The target was a SLAP domain-containing protein from Bacilli.

Target sequence: MTQTLQFEAAWDKTIANKDREKIKQEFIRVKENLSKEEKIQFTTLGHAINHKGELLVTVLVHNTSNSDFTFHHDTIQYHANGELIAGHIFTIPRLVIEKETSIPWTFIFPKQQILKKEIPSNGVILINKTSISGGFPSSTTDR

Starting nanobody, numbered sequentially along its chain: EVQLVESGGGLVQAGGSLRLSCVASGIRVRHKALAWYRQPPGNERDWVATIANVDTNYADSVKGRFTVSRDNAKNTLYLQMNSLEPEDTATYYCWDLQREIWGQGTLVTVSS

Here is the predicted structure of the unmutated complex.
Amino acid sequence: MTQTLQFEAAWDKTIANKDREKIKQEFIRVKENLSKEEKIQFTTLGHAINHKGELLVTVLVHNTSNSDFTFHHDTIQYHANGELIAGHIFTIPRLVIEKETSIPWTFIFPKQQILKKEIPSNGVILINKTSISGGFPSSTTDR
Amino acid sequence: EVQLVESGGGLVQAGGSLRLSCVASGIRVRHKALAWYRQPPGNERDWVATIANVDTNYADSVKGRFTVSRDNAKNTLYLQMNSLEPEDTATYYCWDLQREIWGQGTLVTVSS
Repeated sequence: MTQTLQFEAAWDKTIANKDREKIKQEFIRVKENLSKEEKIQFTTLGHAINHKGELLVTVLVHNTSNSDFTFHHDTIQYHANGELIAGHIFTIPRLVIEKETSIPWTFIFPKQQILKKEIPSNGVILINKTSISGGFPSSTTDR
Repeated sequence: EVQLVESGGGLVQAGGSLRLSCVASGIRVRHKALAWYRQPPGNERDWVATIANVDTNYADSVKGRFTVSRDNAKNTLYLQMNSLEPEDTATYYCWDLQREIWGQGTLVTVSS
């Protein structure tokens, strides 16, 4: 696997050295288990609730494909303890993830998209999961 | 066609151990978000454990007793169950979170 770790420019400017090293260690821990059959994969790094009641889920986003990737009208779901915790449709034109590149990112789920009061740790992110019914609201600009 | 086939269930005395297997076809288990659920007789399915890449998480009722793992070469997910209790009696199911595909289940009966 020729996967590399990069930081988006704003992240690179502001991230503390301790957090940068933690992210590097997580990338090293998971990179040999990434699949080429899945173009986009995720490793959860953590979550938080901000002052607006929004759920912030920080992940490594792994583009294991041979082409650049950008989120465009993609449904992102955070699942934990066998339950759907939150879902939202993201379009993030500023984030271009180069081929064979992993990058840290924080998905921000609006308060109204959070389905559970308690947010367990070690959840998983799923992209464009098939659903029998219903969709999630989208935003024209996401962080 | 994606299929998940559970096996390894049976009758065991309290305090005993079993290892369940879930053999996948049509998908590779590598990196996939996969889970074990169980359905006690007359009750709804309960979440037991999840594995995503190398990260694992467990229901409080089984933490410390159950271990989920995968063997990529055999395309198989495992659930090692130790210190079994009568309350662990259930049909155990393998679940692909992304595709929402269940296996047929394997019955575990724990006698006192």

All structures and binding outcomes here were predicted by computer, and none was measured in an assay.

The first variant changed the binder's Val54 to Ile in CDR2 and Glu100 to Asp in CDR3. Val54 had grazed target Arg29 and Asn33, while Glu100 had lain against target Lys129 in a salt bridge. The variant ranked higher than the start, and both changes were kept. Ile54 packed against target Arg29, Val30 and Asn33, and Asp100 retained the bridge while hydrogen-bonding to target Ser131. Either fuller packing on the helix or the new bond could have helped.

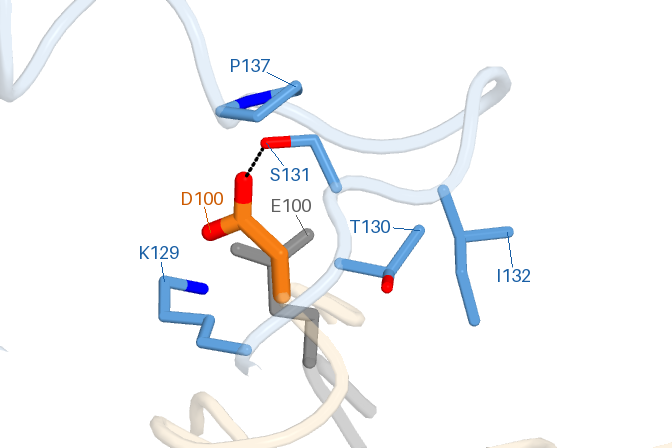
Glu100 to Asp near target Lys129 and Ser131, with the old side chain gray, the new one orange and target residues blue. Only one of the repeated predictions is pictured each time, with dashes for its possible hydrogen bonds; only those that persist from model to model count as bonds in the text.

Ala52, which lightly contacted target Val124, was changed to Ser. The predicted loss against the best design so far was large. Ser52 made similarly faint contact, and binder Asn53 and Ile54 lost their hold on target Asn33. A hydroxyl may have been poorly suited to a site beside valine.

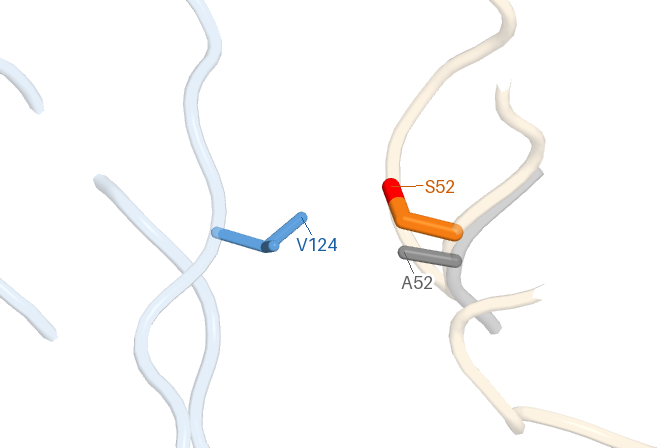
Ala52 to Ser beside target Val124.

The next variant combined Arg99 to Gln with Asp100 to Phe. Arg99 had skimmed target Glu38, Thr130 and Ile132, and Asp100 had engaged target Lys129 and Ser131. It was far inferior by the score. No reliable binding arrangement emerged, perhaps partly because phenylalanine cannot form a salt bridge.

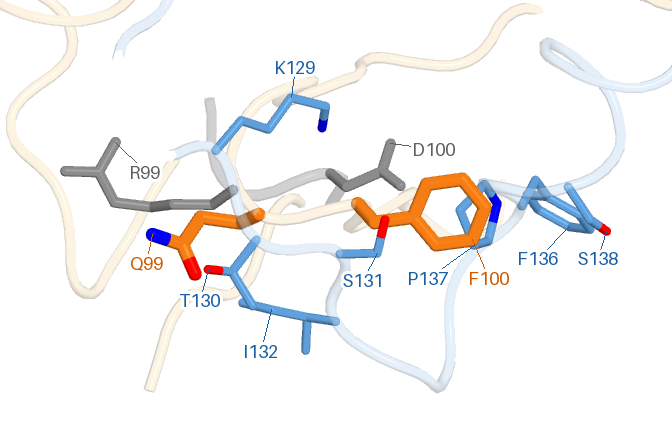
Arg99 to Gln and Asp100 to Phe, overlaid on the earlier pose near target Lys129, Ser131 and Ile132.

Ala52 to Ile, beside target Val124, was paired with Leu97 to Ile, where the binder's backbone had hydrogen-bonded to target Lys129. This variant ranked far lower. Ile52 packed against Val124 and the backbone bond survived, but binder Ile54 left target Arg29. Crowding at 52 or branching near the backbone at 97 may have been responsible.

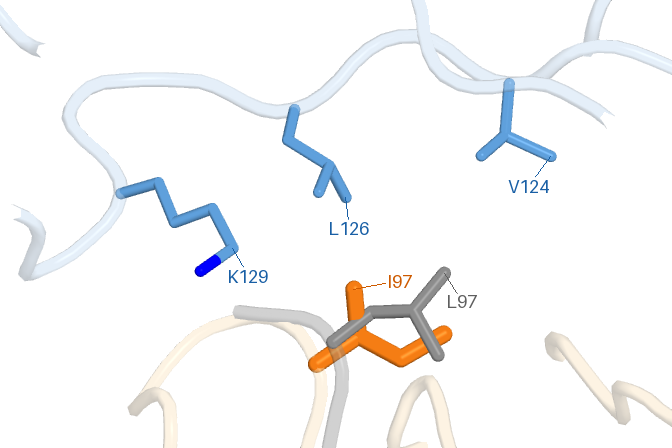
Leu97 to Ile near target Val124, Leu126 and Lys129.

Ile54, resting on target Arg29, Val30 and Asn33, was changed to Leu. The ranking was essentially unchanged, and Ile was retained. The binder shifted, and Leu54 kept only the Asn33 contact. The reduced packing did not explain the even result.

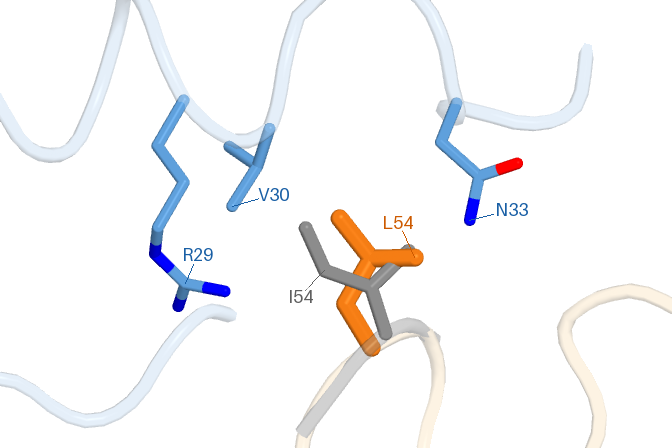
Ile54 to Leu beside target Arg29, Val30 and Asn33.

Gln98 to Ile came with Arg99 to Tyr. Gln98 had hydrogen-bonded to the backbone of target Ile127 and leaned on target Lys129, whereas Arg99 had made only glancing contacts. Together the changes were expected to hurt greatly. The binder could not be placed with confidence, possibly in part because isoleucine lacks glutamine's hydrogen-bonding amide.

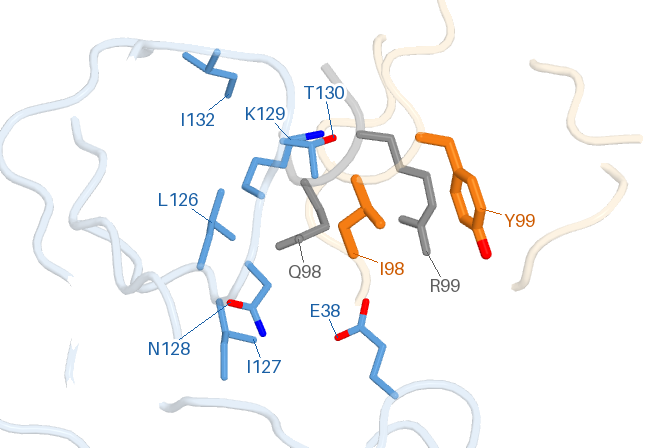
Gln98 to Ile and Arg99 to Tyr near target Glu38, Ile127 and Lys129.

Another variant carried His31 to Thr in CDR1 and Asp100 to Leu. His31 had lain along target Asn33, Leu34 and Ser35, bonding to the Asn33 backbone, and Asp100 had held target Lys129 and Ser131. A much weaker binder was predicted. Its position was uncertain, and losing the charge opposite Lys129 was one plausible cause.

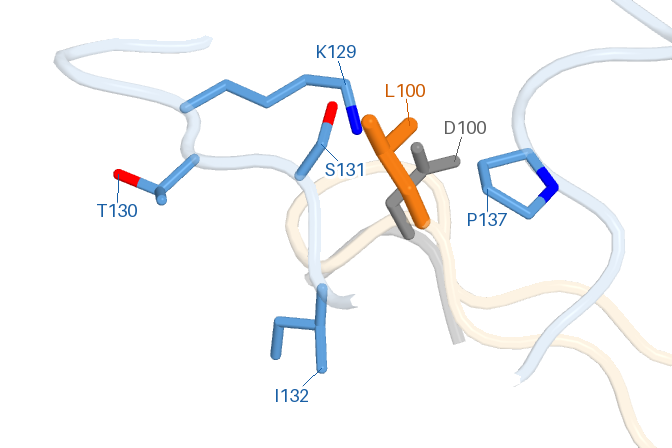
Asp100 to Leu, overlaid on the earlier pose near target Lys129 and Ser131.

Asn53 to His and Ile54 to Asp were tried together. Both old residues had packed against target Asn33, with Asn53 bonding to its backbone and Ile54 also covering target Arg29 and Val30. The result was a large predicted loss. In a shifted pose, His53 bonded to the backbone of target Phe42, and Asp54 scarcely reached Arg29. The new bond probably could not compensate for the lost helix packing.

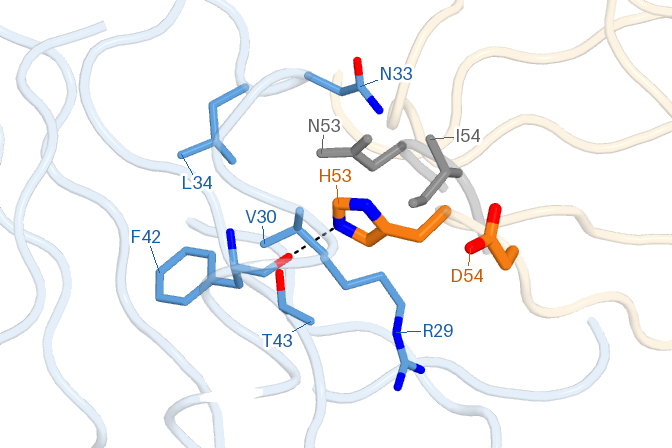
Asn53 to His and Ile54 to Asp near target Arg29, Val30, Asn33 and Phe42.

Lys32, the salt-bridge partner of target Glu38, was changed to Asp. The variant was inferior by the score. Asp32 placed a negative charge near Glu38 and the binder moved, suggesting that repulsion had replaced attraction.

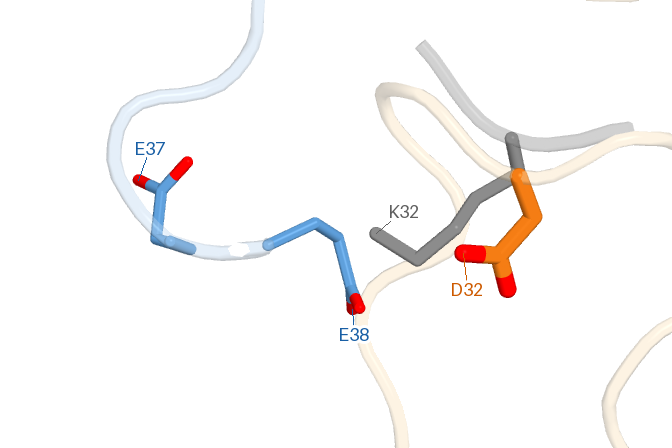
Lys32 to Asp near target Glu37 and Glu38.

His31 to Ser replaced the ring that had lain along target Asn33, Leu34 and Ser35. This change was expected to help and was carried forward. Ser31 contacted Leu34 and hydrogen-bonded to target Gln41, while binder Arg30 gained a bond to the backbone of target Glu32. The smaller polar residue may have let CDR1 settle more comfortably.

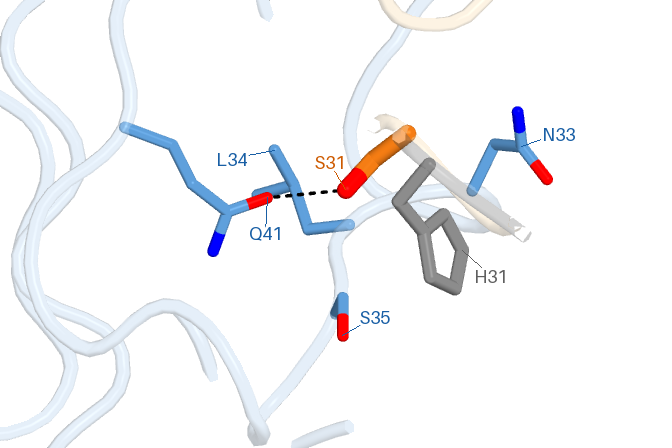
His31 to Ser among target Asn33, Leu34, Ser35 and Gln41.

Arg30 to Gly was combined with Asp100 to Ser. Arg30 had bonded to the backbone of target Glu32 and rested on target Asn33 and Ser35, and Asp100 had paired with target Lys129. The variant ranked far below the best design so far. No dependable pose was found, perhaps because two loops lost anchoring side chains at once.

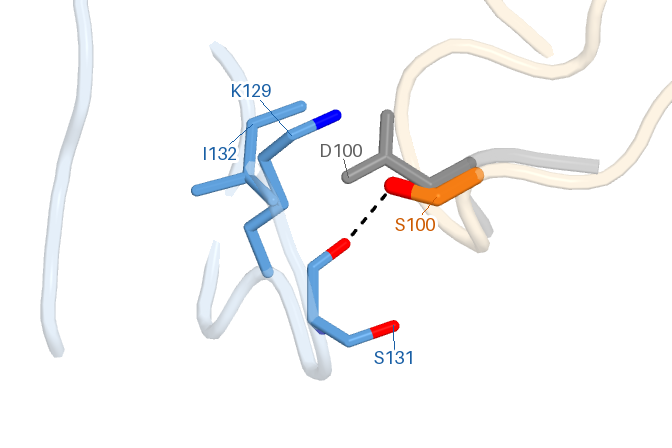
Asp100 to Ser near target Lys129, Ser131 and Ile132.

Ile27 to Arg accompanied Arg30 to Leu. Ile27 had brushed target Glu37, and Arg30 had engaged target Glu32, Asn33 and Ser35. Weaker binding was expected. Arg27 found no stable partner, Leu30 only grazed target Glu38, and the repositioned binder lost the bond from Ser31 to target Gln41. Arginine's reach and hydrogen bonding at 30 may have been needed to seat CDR1.

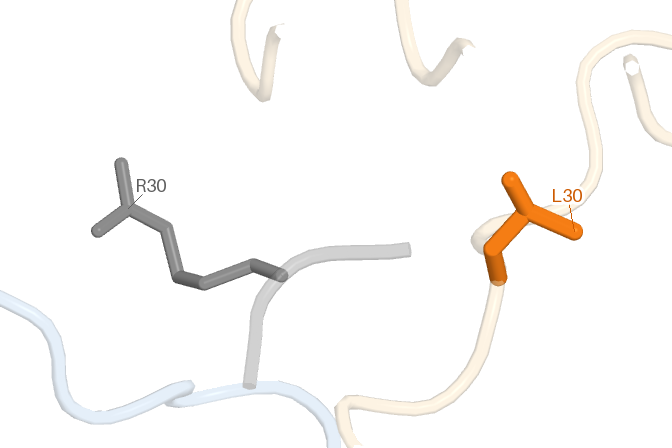
Arg30 to Leu, with the old binder overlaid on the new pose and no target residue close enough to draw.

Asn53 to Met was introduced with Thr56 to Gly. Asn53 had contacted target Val30 and Asn33, bonding to the Val30 backbone, while Thr56 had no consistent target contact. The variant was superior by the score and became the best design so far. Met53 packed against target Val30, Asn33 and Leu34, and binder Ala33 reached target Val124. Methionine's flexible, nonpolar chain plausibly suited this patch, although Gly56, still without a steady contact, could have helped by relaxing the loop.

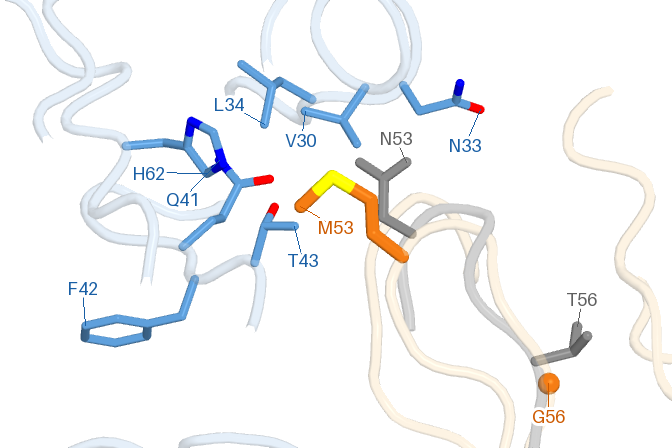
Asn53 to Met and Thr56 to Gly, with target Val30, Asn33 and Leu34.

Asp55 to Met and Arg99 to Lys followed. Asp55 had formed a salt bridge with target Arg29 while near the like-charged target Glu26, and Arg99 by now bridged to target Glu38. The predicted loss was large. The complex could not be modelled confidently, and disruption of either bridge might have contributed.

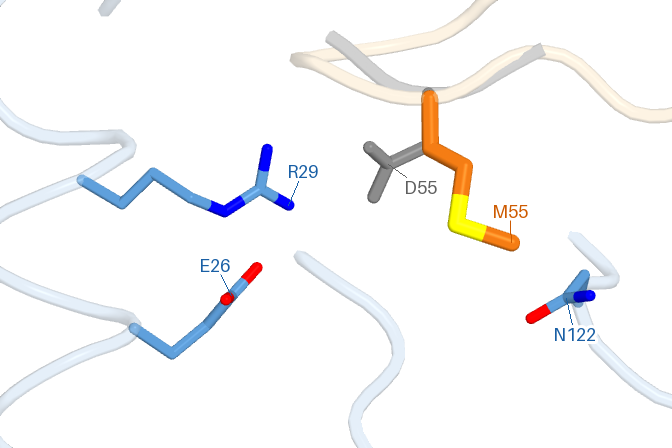
Asp55 to Met, overlaid on the earlier pose near target Glu26, Arg29 and Asn122.

Ala52 to Val was joined with Met53 to Leu. Ala52 had just reached target Val124, and Met53 had covered target Val30, Asn33 and Leu34. This combination ranked lower. Val52 packed against Val124, but binder Ala33 lost that contact, and Leu53 missed Asn33. The branched side chains may have fitted this surface less easily.

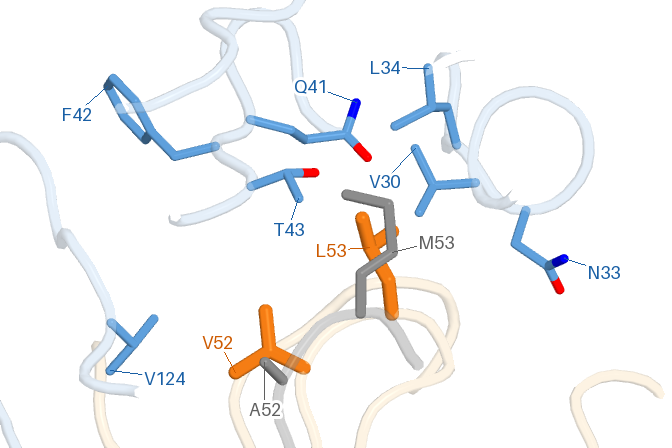
Ala52 to Val and Met53 to Leu near target Val30, Asn33, Leu34 and Val124.

Ile54 to Thr and Asp55 to Ser altered two partners of target Arg29: Ile54 had packed against it and target Val30 and Asn33, and Asp55 had paired with its charge. The variant was expected to be a far weaker binder. Thr54 only skimmed target Glu26 and Val30, and Ser55 made no lasting contact. The helix probably needed the nonpolar packing, the salt bridge or both.

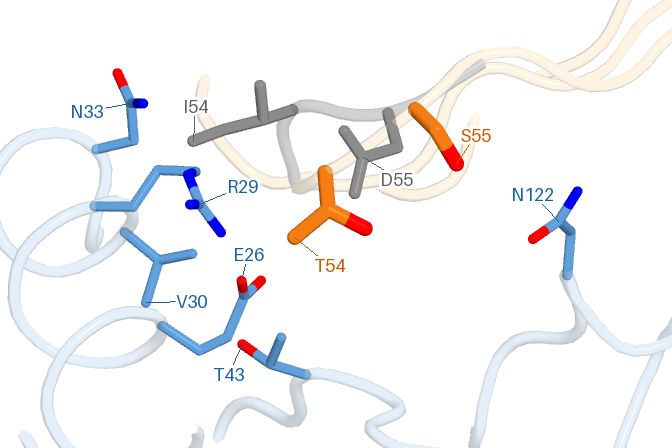
Ile54 to Thr and Asp55 to Ser near target Glu26, Arg29, Val30 and Asn33.

Ser31 to Phe and Gln98 to Arg replaced residues that had hydrogen-bonded to target Gln41 and the backbone of target Ile127, respectively. The variant ranked far lower. Its placement was unresolved, so poor accommodation of the larger side chains remained only a possible explanation.

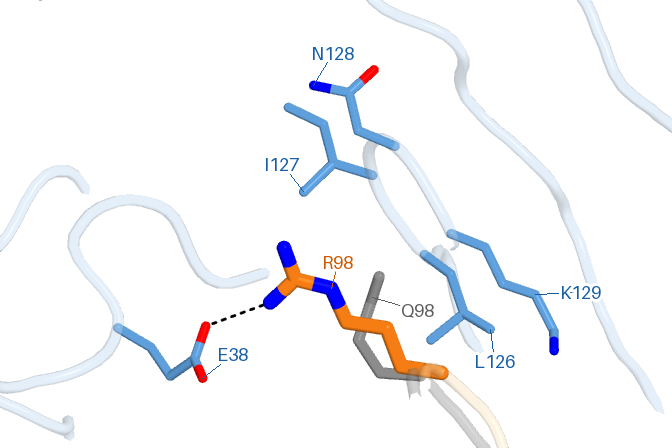
Gln98 to Arg near target Glu38, Ile127 and Lys129.

The best design overall carried His31 to Ser, Asn53 to Met, Val54 to Ile, Thr56 to Gly and Glu100 to Asp. It ranked far higher than the start, and its interface was predicted with confidence.

Final sequence: EVQLVESGGGLVQAGGSLRLSCVASGIRVRSKALAWYRQPPGNERDWVATIAMIDGNYADSVKGRFTVSRDNAKNTLYLQMNSLEPEDTATYYCWDLQRDIWGQGTLVTVSS

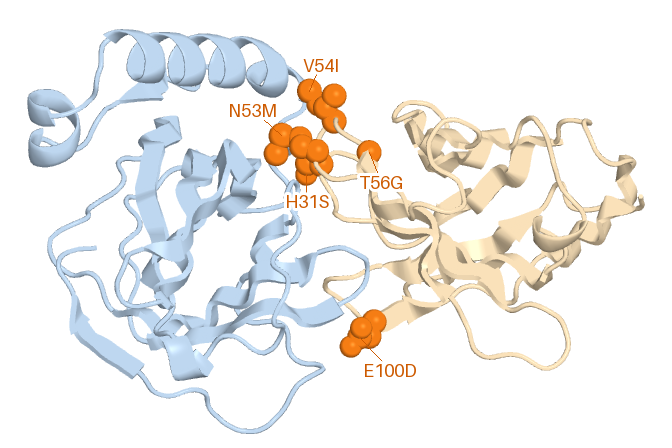
The whole final complex, with the target pale blue, the binder pale orange and side chains that differ from the start as orange spheres.

The predictions favored nonpolar packing flanked by matched charges. Binder Met53 and Ile54 covered the target's Arg29, Val30, Asn33 and Leu34, with Leu tolerated at 54. Acidic binder residues at 55 and 100 met target Arg29 and Lys129, while basic ones at 32 and 99 faced the target's Glu37–Glu38 loop. Hydrogen bonds linked binder Arg30, a small Ser31 and Gln98 to target Glu32, Gln41 and Ile127, respectively. Binder Tyr37, Trp47 and Asn57 contacted the target's Asn81–Gly82 loop but were never varied.

The predictions argued most directly against Asp at binder position 32 and Ser at 52. They also disfavored bulkier residues at 52, polar residues at 54, removal of the acids at 55 or 100, and replacement of Arg30, Gln98 or Arg99, although those changes were tested only in pairs.